# Holding a Tryptophan-Rich Helix Beside a Charged Loop

How does a small protein grip a surface that is greasy in one place and charged in the next? This site poses that problem. One helix offers tryptophans and leucines with arginines among them, and the loop that follows mixes prolines with acidic and basic residues. A binder must cover the first without leaving the second unanswered.

The target is the copper chaperone PCu(A)C from Alphaproteobacteria, possibly one domain of it. The binder is a 90-residue minibinder. All structures and binding effects described here are computed predictions, not measurements.

Target sequence: MTARWRVDLLKWLRRSEPKEVPAASLGPLQIVKPWARSSSSEADVAGGYMTVVNDGETDRLVSVSCPAAASVDIHAIRVKGPVLEMRPMEAGLVIPPANQQILKPRGYHLLMRGLASPLTVGSKLPVTLVFETAGSVTVDFAVEAPGAVGHATLSSS

Starting binder sequence: SSPEELERELEKARKKLIEIAKKLLPDDPELVKLMEKKIKVASARYMRMMLERLIDYAERFVPPSPKSKRLMREMKSLLKILKEKEKEEQ

In silico complex, binder last:
Amino acid sequence: MTARWRVDLLKWLRRSEPKEVPAASLGPLQIVKPWARSSSSEADVAGGYMTVVNDGETDRLVSVSCPAAASVDIHAIRVKGPVLEMRPMEAGLVIPPANQQILKPRGYHLLMRGLASPLTVGSKLPVTLVFETAGSVTVDFAVEAPGAVGHATLSSS
Amino acid sequence: SSPEELERELEKARKKLIEIAKKLLPDDPELVKLMEKKIKVASARYMRMMLERLIDYAERFVPPSPKSKRLMREMKSLLKILKEKEKEEQ
């Protein structure tokens, strides 16, 4: 058995969740636990989050759209000690090969602006994701409360 | 298919995939044990992804023989089943 094949398999085994069924698949990409929440301080702003699992070659999330929002941008928050930096990812977000990219409240996230009203908790929010290589897919994001830090795993859906 | 029927079919596939891993990797019991742990609770999708990696290993590193050819046929047959069950899961 070659050392490289064994190493690659072990990496995959340790990172992957055997029970996880993705919300959507697009070629080698799987969209896992997509969720969103309205801002607690800005009525027309919401954040979107997910994990993108990539079983193929490098790809890039290049644009995002949502009918409920005037715009959706990809942003990053970096924490360096006491300092938070928030900046747009104008070139998009790399999805590393044979790996995953995590979007979460204190990290990479989708920033939705220009909502007509706050998102309704418990509803589904259709979001279209465009990847450079894999193409596009529309995925329902589960709407959680404004203070949520993740998608509840106890939901019946 | 009902959720109960799907789970029964998944359990059959789990047992078969564990057998395949043991046959293909007899000299790496530590790796096989980790695979078994994941397989025991795996969805059809996860098993399909693992089986594709095992097929890749067999095609690249296992010399052709009557025994290895039979194992390859078993793996490809299981792969078809897992792809069908993956659709039912979604």

On the target, W5, L9, L10, W12 and L13 lie on the helix, and S16 to P22 form the loop. The starting binder reaches them mainly with its helices 2 and 3. Each variant below is compared with the incumbent, the best design so far.

## L to D at position 25, D to N at position 56

L25 sits in a binder loop and D56 on helix 3. What follows if the first becomes acidic and the second loses its charge?

Prediction: the pair is disfavored by the calculation, and the incumbent stays. In the incumbent, L25 rests against the target's W5, while D56 only grazes it. The variant yields no reliable pose. A likely reason is that a charged aspartate is a poor partner for tryptophan's greasy ring, though the two mutations are not separated.

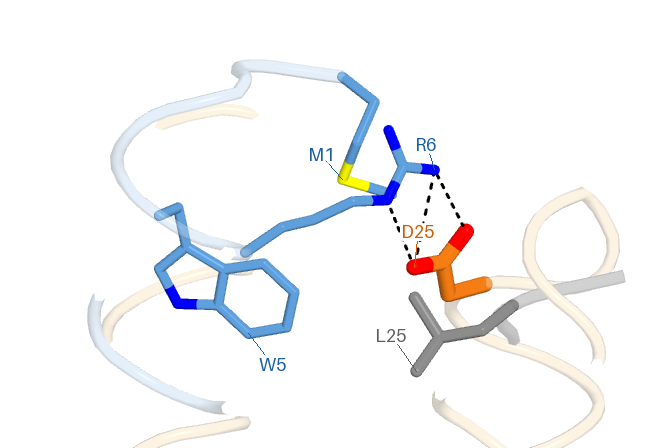
Close-up of L to D at position 25, near target residues M1, W5 and R6; old side chain gray, new one orange, target residues blue. Only one of the repeated predictions is pictured each time, with dashes for its possible hydrogen bonds; the discussion ignores those that don't recur across predictions.

## Y to E at position 46, R to L at position 53

Both residues are on helix 3. Can the binder trade an aromatic for an acid here, and an arginine for a leucine?

Prediction: the variant underperforms in silico by a wide margin, so neither mutation is kept. Y46 had covered the target's W12, S16, E17 and P18 and hydrogen-bonded to S16; R53 had lain against W12. No dependable arrangement replaces them. Glutamate probably suits position 46 badly because it lacks an aromatic ring and brings negative charge close to E17.

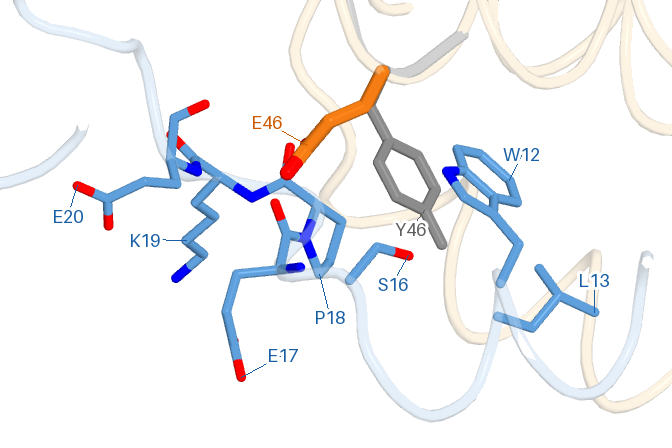
Close-up of Y to E at position 46, laid onto the earlier design's pose, with target residues W12, L13, S16, E17, P18, K19 and E20.

## R to V at position 45, M to R at position 49

Also on helix 3, one mutation removes an arginine and the other adds one. Does moving the charge matter?

Prediction: this variant is far more likely to bind, by the model, and becomes the new incumbent with both mutations. V45 now touches the target's P22, where R45 had barely met E20. R49 keeps the contact with W12 that M49 had, and adds a hydrogen bond to Q30 and a salt bridge with D55. The new pairing of opposite charges plausibly helps, but the shares of the two mutations are unknown.

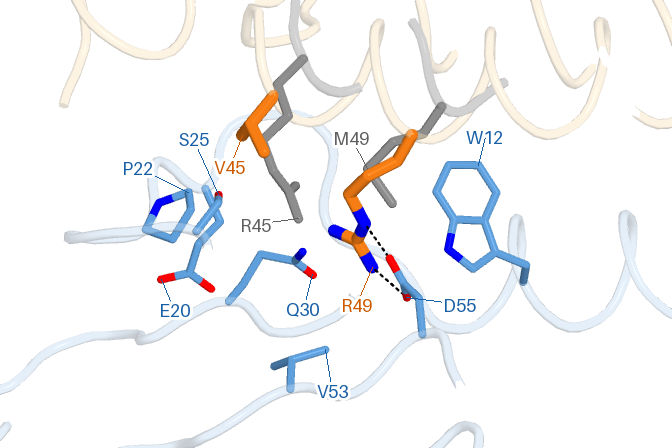
Close-up of M to R at position 49 and R to V at position 45, with target residues W12, E20, P22, S25, Q30, V53 and D55.

## R to E at position 49, R to M at position 53

What if the charge at position 49 is reversed, while position 53 becomes uncharged?

Prediction: the pair is predicted to destabilize the complex severely, and the incumbent remains. R49 had bridged to the target's D55, and R53 had rested on W12; the variant has no trustworthy pose. Glutamate would place negative charge near D55, a likely source of repulsion.

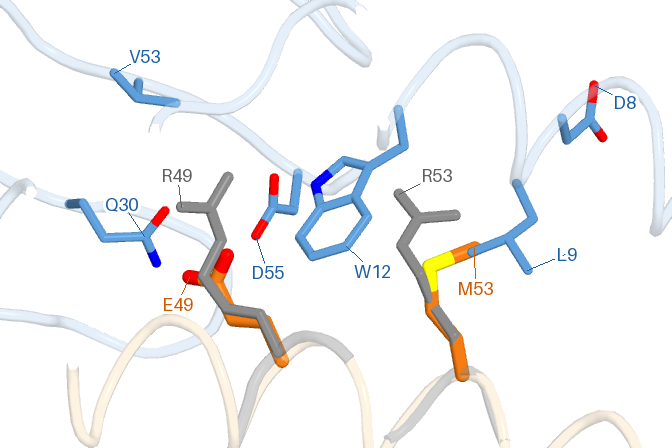
Close-up of R to M at position 53 and R to E at position 49, laid onto the earlier design's pose, with target residues D8, L9, W12, Q30, V53 and D55.

## R to E at position 49, Y to F at position 57

The same reversal returns with a new partner: a helix 3 tyrosine loses its hydroxyl. Does the company change the result?

Prediction: it is much less likely to bind, by the model, and is set aside. This time there is a pose, but a shifted one. E49 touches W12 and pairs with the target's R15 instead of D55, while F57 still covers W5 and adds T2. K38 and V41 both lose their contact with P18. The new salt bridge apparently does not make up for what is lost.

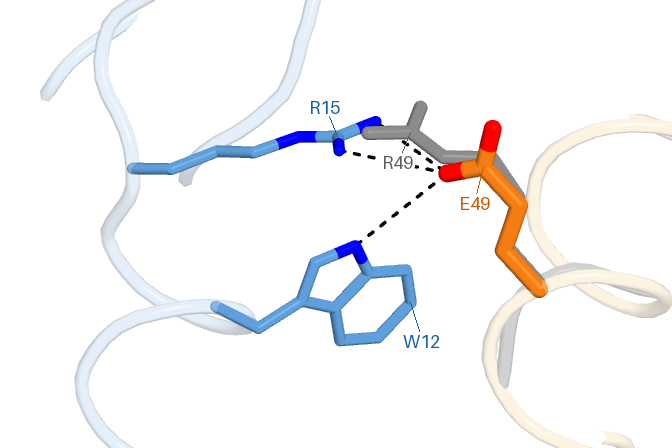
Close-up of R to E at position 49, with the old binder laid onto the new pose, near target residues W12 and R15.

## Y to R at position 46, R to N at position 49

Could an arginine serve at position 46 if position 49 becomes a neutral asparagine?

Prediction: the calculation strongly disfavors the change, and the incumbent holds. Y46's broad contact with W12, S16, E17 and P18 has no confident replacement, nor does R49's bridge to D55. Asparagine carries no charge to offer D55, which probably contributes.

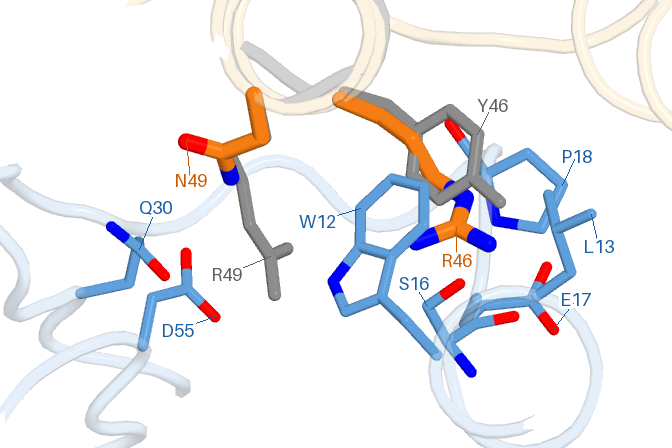
Close-up of Y to R at position 46 and R to N at position 49, laid onto the earlier design's pose, with target residues W12, L13, S16, E17, P18, Q30 and D55.

## L to Q at position 54, E to D at position 89

L54 is on helix 3, E89 on helix 4. One mutation swaps grease for polarity; the other only shortens an acid. How much can that cost?

Prediction: a great deal, since the variant is predicted to be very harmful, and neither mutation is retained. L54 had sat against the target's W5 and E89 against V21, but the new pose is unreliable. Polar glutamine is probably the poorer match for W5, though the pair leaves this unproven.

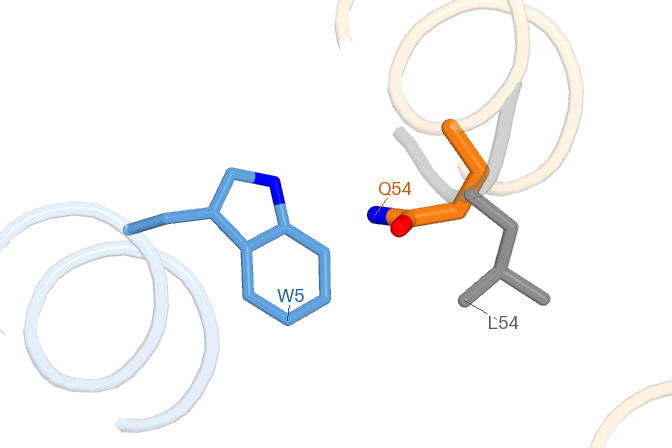
Close-up of L to Q at position 54, laid onto the earlier design's pose, with target residue W5.

## L to I at position 31, Q to L at position 90

Here a helix 2 leucine becomes its isomer, and a polar residue near the binder's end turns greasy. Is that gentle enough?

Prediction: no, the variant underperforms in silico, though less drastically than many others, and the incumbent is unchanged. I31 keeps L10 but exchanges L9 for R6. L90 gives up Q90's hydrogen bond to S25 and its contact with A24, touching P22 instead. L54 also loses W5. The lost polar contact may matter, but the two effects cannot be told apart.

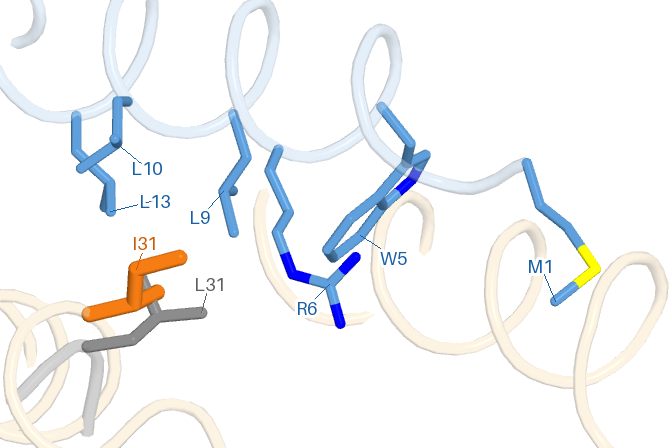
Close-up of L to I at position 31, with target residues M1, W5, R6, L9, L10 and L13.

## A to G at position 42, R to Q at position 49

Glutamine can still form hydrogen bonds. Is that enough at position 49, with a loop alanine trimmed to glycine as well?

Prediction: the pair is predicted to destabilize the complex by a large margin, and is not adopted. A42 had hardly met P18, whereas R49 had engaged W12, Q30 and D55. The model offers no firm pose. Glutamine's missing positive charge is a reasonable suspect.

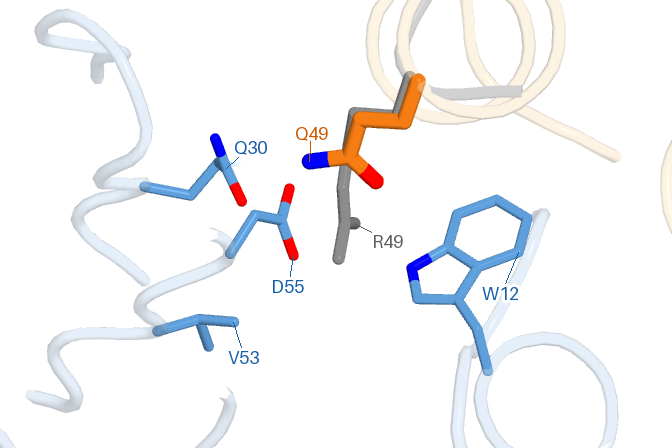
Close-up of R to Q at position 49, laid onto the earlier design's pose, with target residues W12, Q30, V53 and D55.

## M to N at position 35, S to N at position 43

M35 is on helix 2 and S43 in the loop after it. Can asparagine stand in for both?

Prediction: the variant is far less likely to bind, by the model, so the incumbent stands. M35 had covered the target's L9 and L13, and S43 had hydrogen-bonded to the backbone of P18 and E20. Neither set is confidently rebuilt. Asparagine is probably too polar for the leucines, but the change at 43 may share the blame.

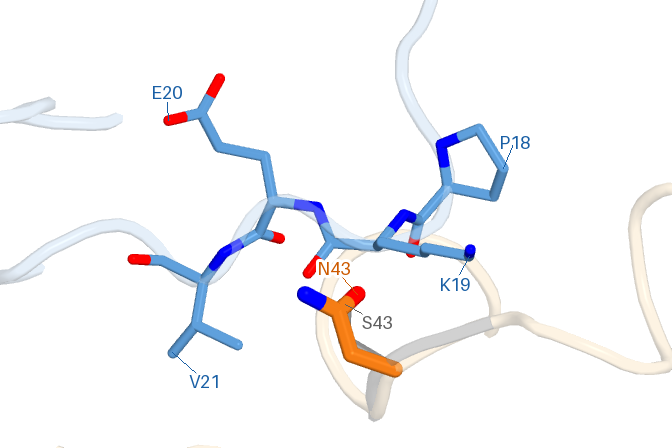
Close-up of S to N at position 43, laid onto the earlier design's pose, with target residues P18, K19, E20 and V21.

## E to K at position 19, R to M at position 49

E19, on helix 1, has no steady target contact, and neither does K19. What does this reveal about returning position 49 to methionine?

Prediction: the variant is strongly disfavored by the calculation and is dropped. M49 still touches W12, but the links to Q30 and D55 vanish, and M35 lets go of L13. With K19 away from the interface, the missing charge at 49 is the likelier cause, though not a proven one.

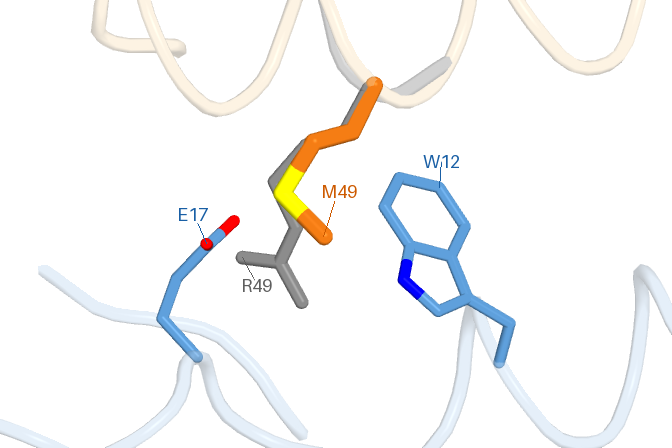
Close-up of R to M at position 49, with the old binder laid onto the new pose, near target residues W12 and E17.

## R to D at position 49, R to K at position 53

Now the shorter acid is tried at position 49, while position 53 keeps its positive charge. Does that rescue the reversal?

Prediction: it does not; the pair is predicted to be severely harmful, and the incumbent survives. R49's contacts with W12, Q30 and D55 and R53's contact with W12 give way to an uncertain pose. Aspartate, like glutamate, would probably repel D55.

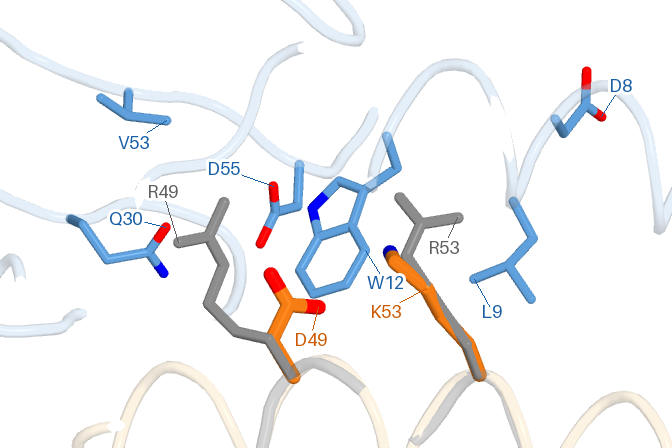
Close-up of R to K at position 53 and R to D at position 49, laid onto the earlier design's pose, with target residues D8, L9, W12, Q30, V53 and D55.

## R to P at position 49, E to Q at position 86

What if position 49 receives a rigid, uncharged proline, and E86 on helix 4 becomes neutral?

Prediction: the variant underperforms in silico by a large margin and is left behind. P49 still meets W12 but not Q30 or D55, and Q86 loses E86's hydrogen bond to S25. The pose shifts, and V45 parts from P22. Lost charge at 49 is again a fair inference, with E86's lost bond a possible contributor.

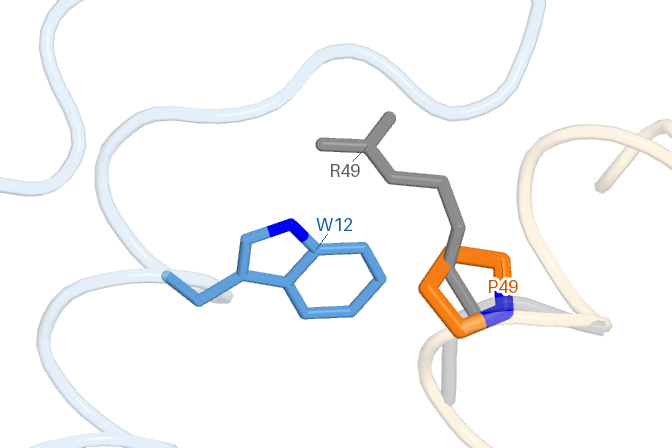
Close-up of R to P at position 49, with the old binder laid onto the new pose, near target residue W12.

## P to K at position 3, R to E at position 49

Could a new contact elsewhere offset glutamate at position 49? P3, on helix 1, starts with no steady contact.

Prediction: the model finds this variant much less likely to bind, and the incumbent stays. K3 does gain contact with the target's A23, including a hydrogen bond to its backbone. Yet E49 keeps only W12, and S43 loses its hydrogen bonds with P18. The gain seems too small to offset an acid near D55.

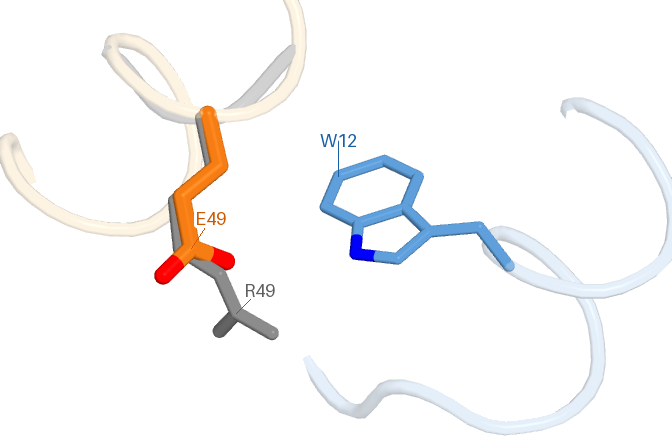
Close-up of R to E at position 49, with the old binder laid onto the new pose, near target residue W12.

## L to M at position 34, Y to F at position 57

Two greasy or aromatic residues are exchanged for close relatives. Can such modest changes register?

Prediction: they can, as the pair is predicted to be helpful, and both mutations join the new incumbent. M34 rests on L10, where L34 had only brushed L10 and L13. F57 stays on W5, as Y57 did. Phenylalanine's less polar ring may suit that spot, but the contacts explain little of the gain and do not divide the credit.

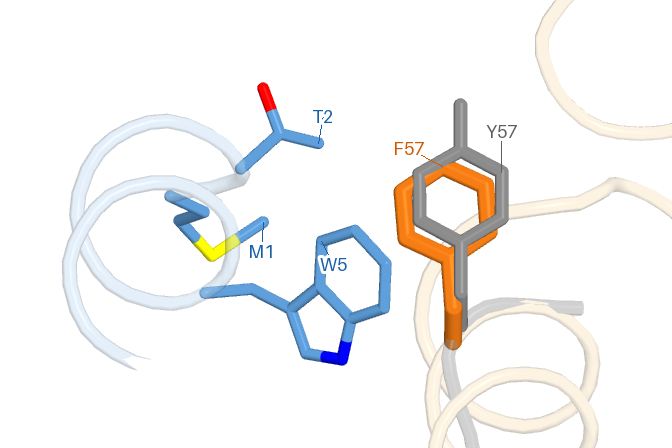
Close-up of Y to F at position 57, with target residues M1, T2 and W5.

## K to L at position 38, Y to W at position 46

Would a larger aromatic do better at position 46, with a helix 2 lysine turned greasy?

Prediction: the two together are predicted to destabilize the complex strongly, and the incumbent is kept. K38 had hydrogen-bonded to the backbone of L13 and S16, and Y46 to S16. No confident pose preserves these. Leucine cannot form such side-chain hydrogen bonds, a probable part of the cost.

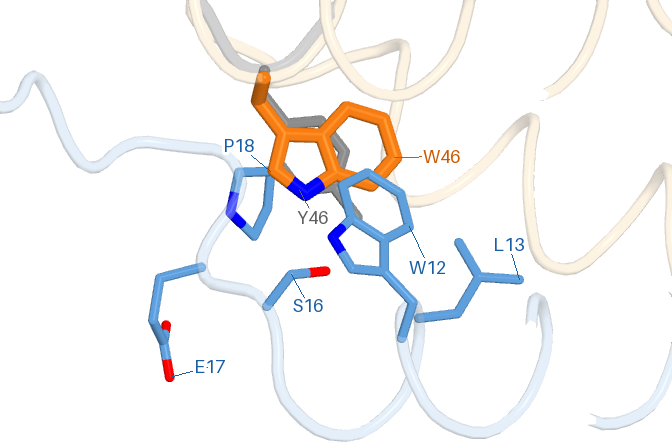
Close-up of Y to W at position 46, laid onto the earlier design's pose, with target residues W12, L13, S16, E17 and P18.

## L to G at position 31, R to Y at position 53

Finally, how much side chain does position 31 need, and can tyrosine replace R53?

Prediction: the calculation heavily disfavors this variant, and neither mutation is accepted. L31 had covered L9 and L10. R53 had lain on W12, with its backbone hydrogen-bonded to W5. The new pose is not dependable. Glycine has no side chain with which to cover leucines, a likely loss, but tyrosine's share is unclear.

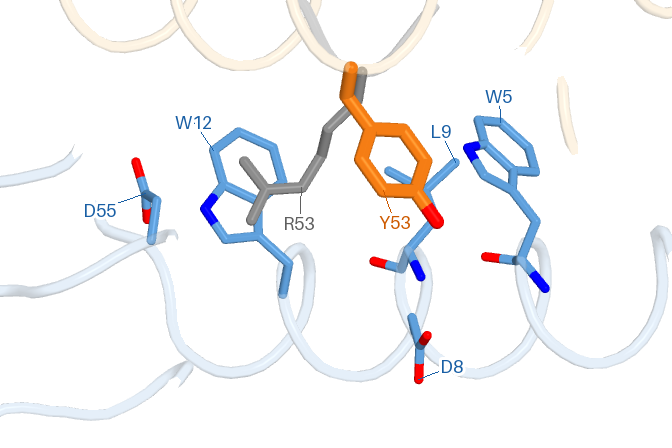
Close-up of R to Y at position 53, laid onto the earlier design's pose, with target residues W5, D8, L9, W12 and D55.

## The design that remains

The overall best carries R to V at 45, M to R at 49, L to M at 34 and Y to F at 57. It is predicted to bind far better than the start; whether it truly binds is unknown.

Final binder sequence: SSPEELERELEKARKKLIEIAKKLLPDDPELVKMMEKKIKVASAVYMRRMLERLIDFAERFVPPSPKSKRLMREMKSLLKILKEKEKEEQ

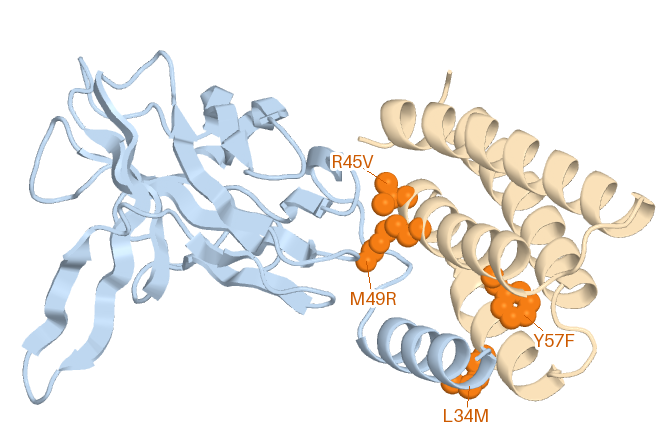
The whole final complex, target pale blue and binder pale orange, with side chains that differ from the start as orange spheres.

## What this target wants from a binder

The predictions favor greasy side chains over the target's helix: L25, L54 and F57 against W5, L31 and M35 against the leucines, and M34 against L10. Polar or charged replacements at 25, 35 and 54 all fare worse, though always with a second mutation present.

Position 49 gives the clearest lesson. The predictions favor arginine, which meets W12 and faces the acidic D55. Glutamate, aspartate, asparagine, glutamine, methionine and proline all rank far lower in their pairs, so the advice is to avoid losing or reversing that charge.

At position 46, tyrosine is favored over glutamate, arginine and tryptophan, and at 53 arginine over leucine, methionine, lysine and tyrosine. Every one of those tests included another mutation, so these preferences are less certain. Near the loop, keeping K38 and S43, which hydrogen-bond to the target's backbone, is the cautious choice, as is a small greasy residue at 45 beside P22.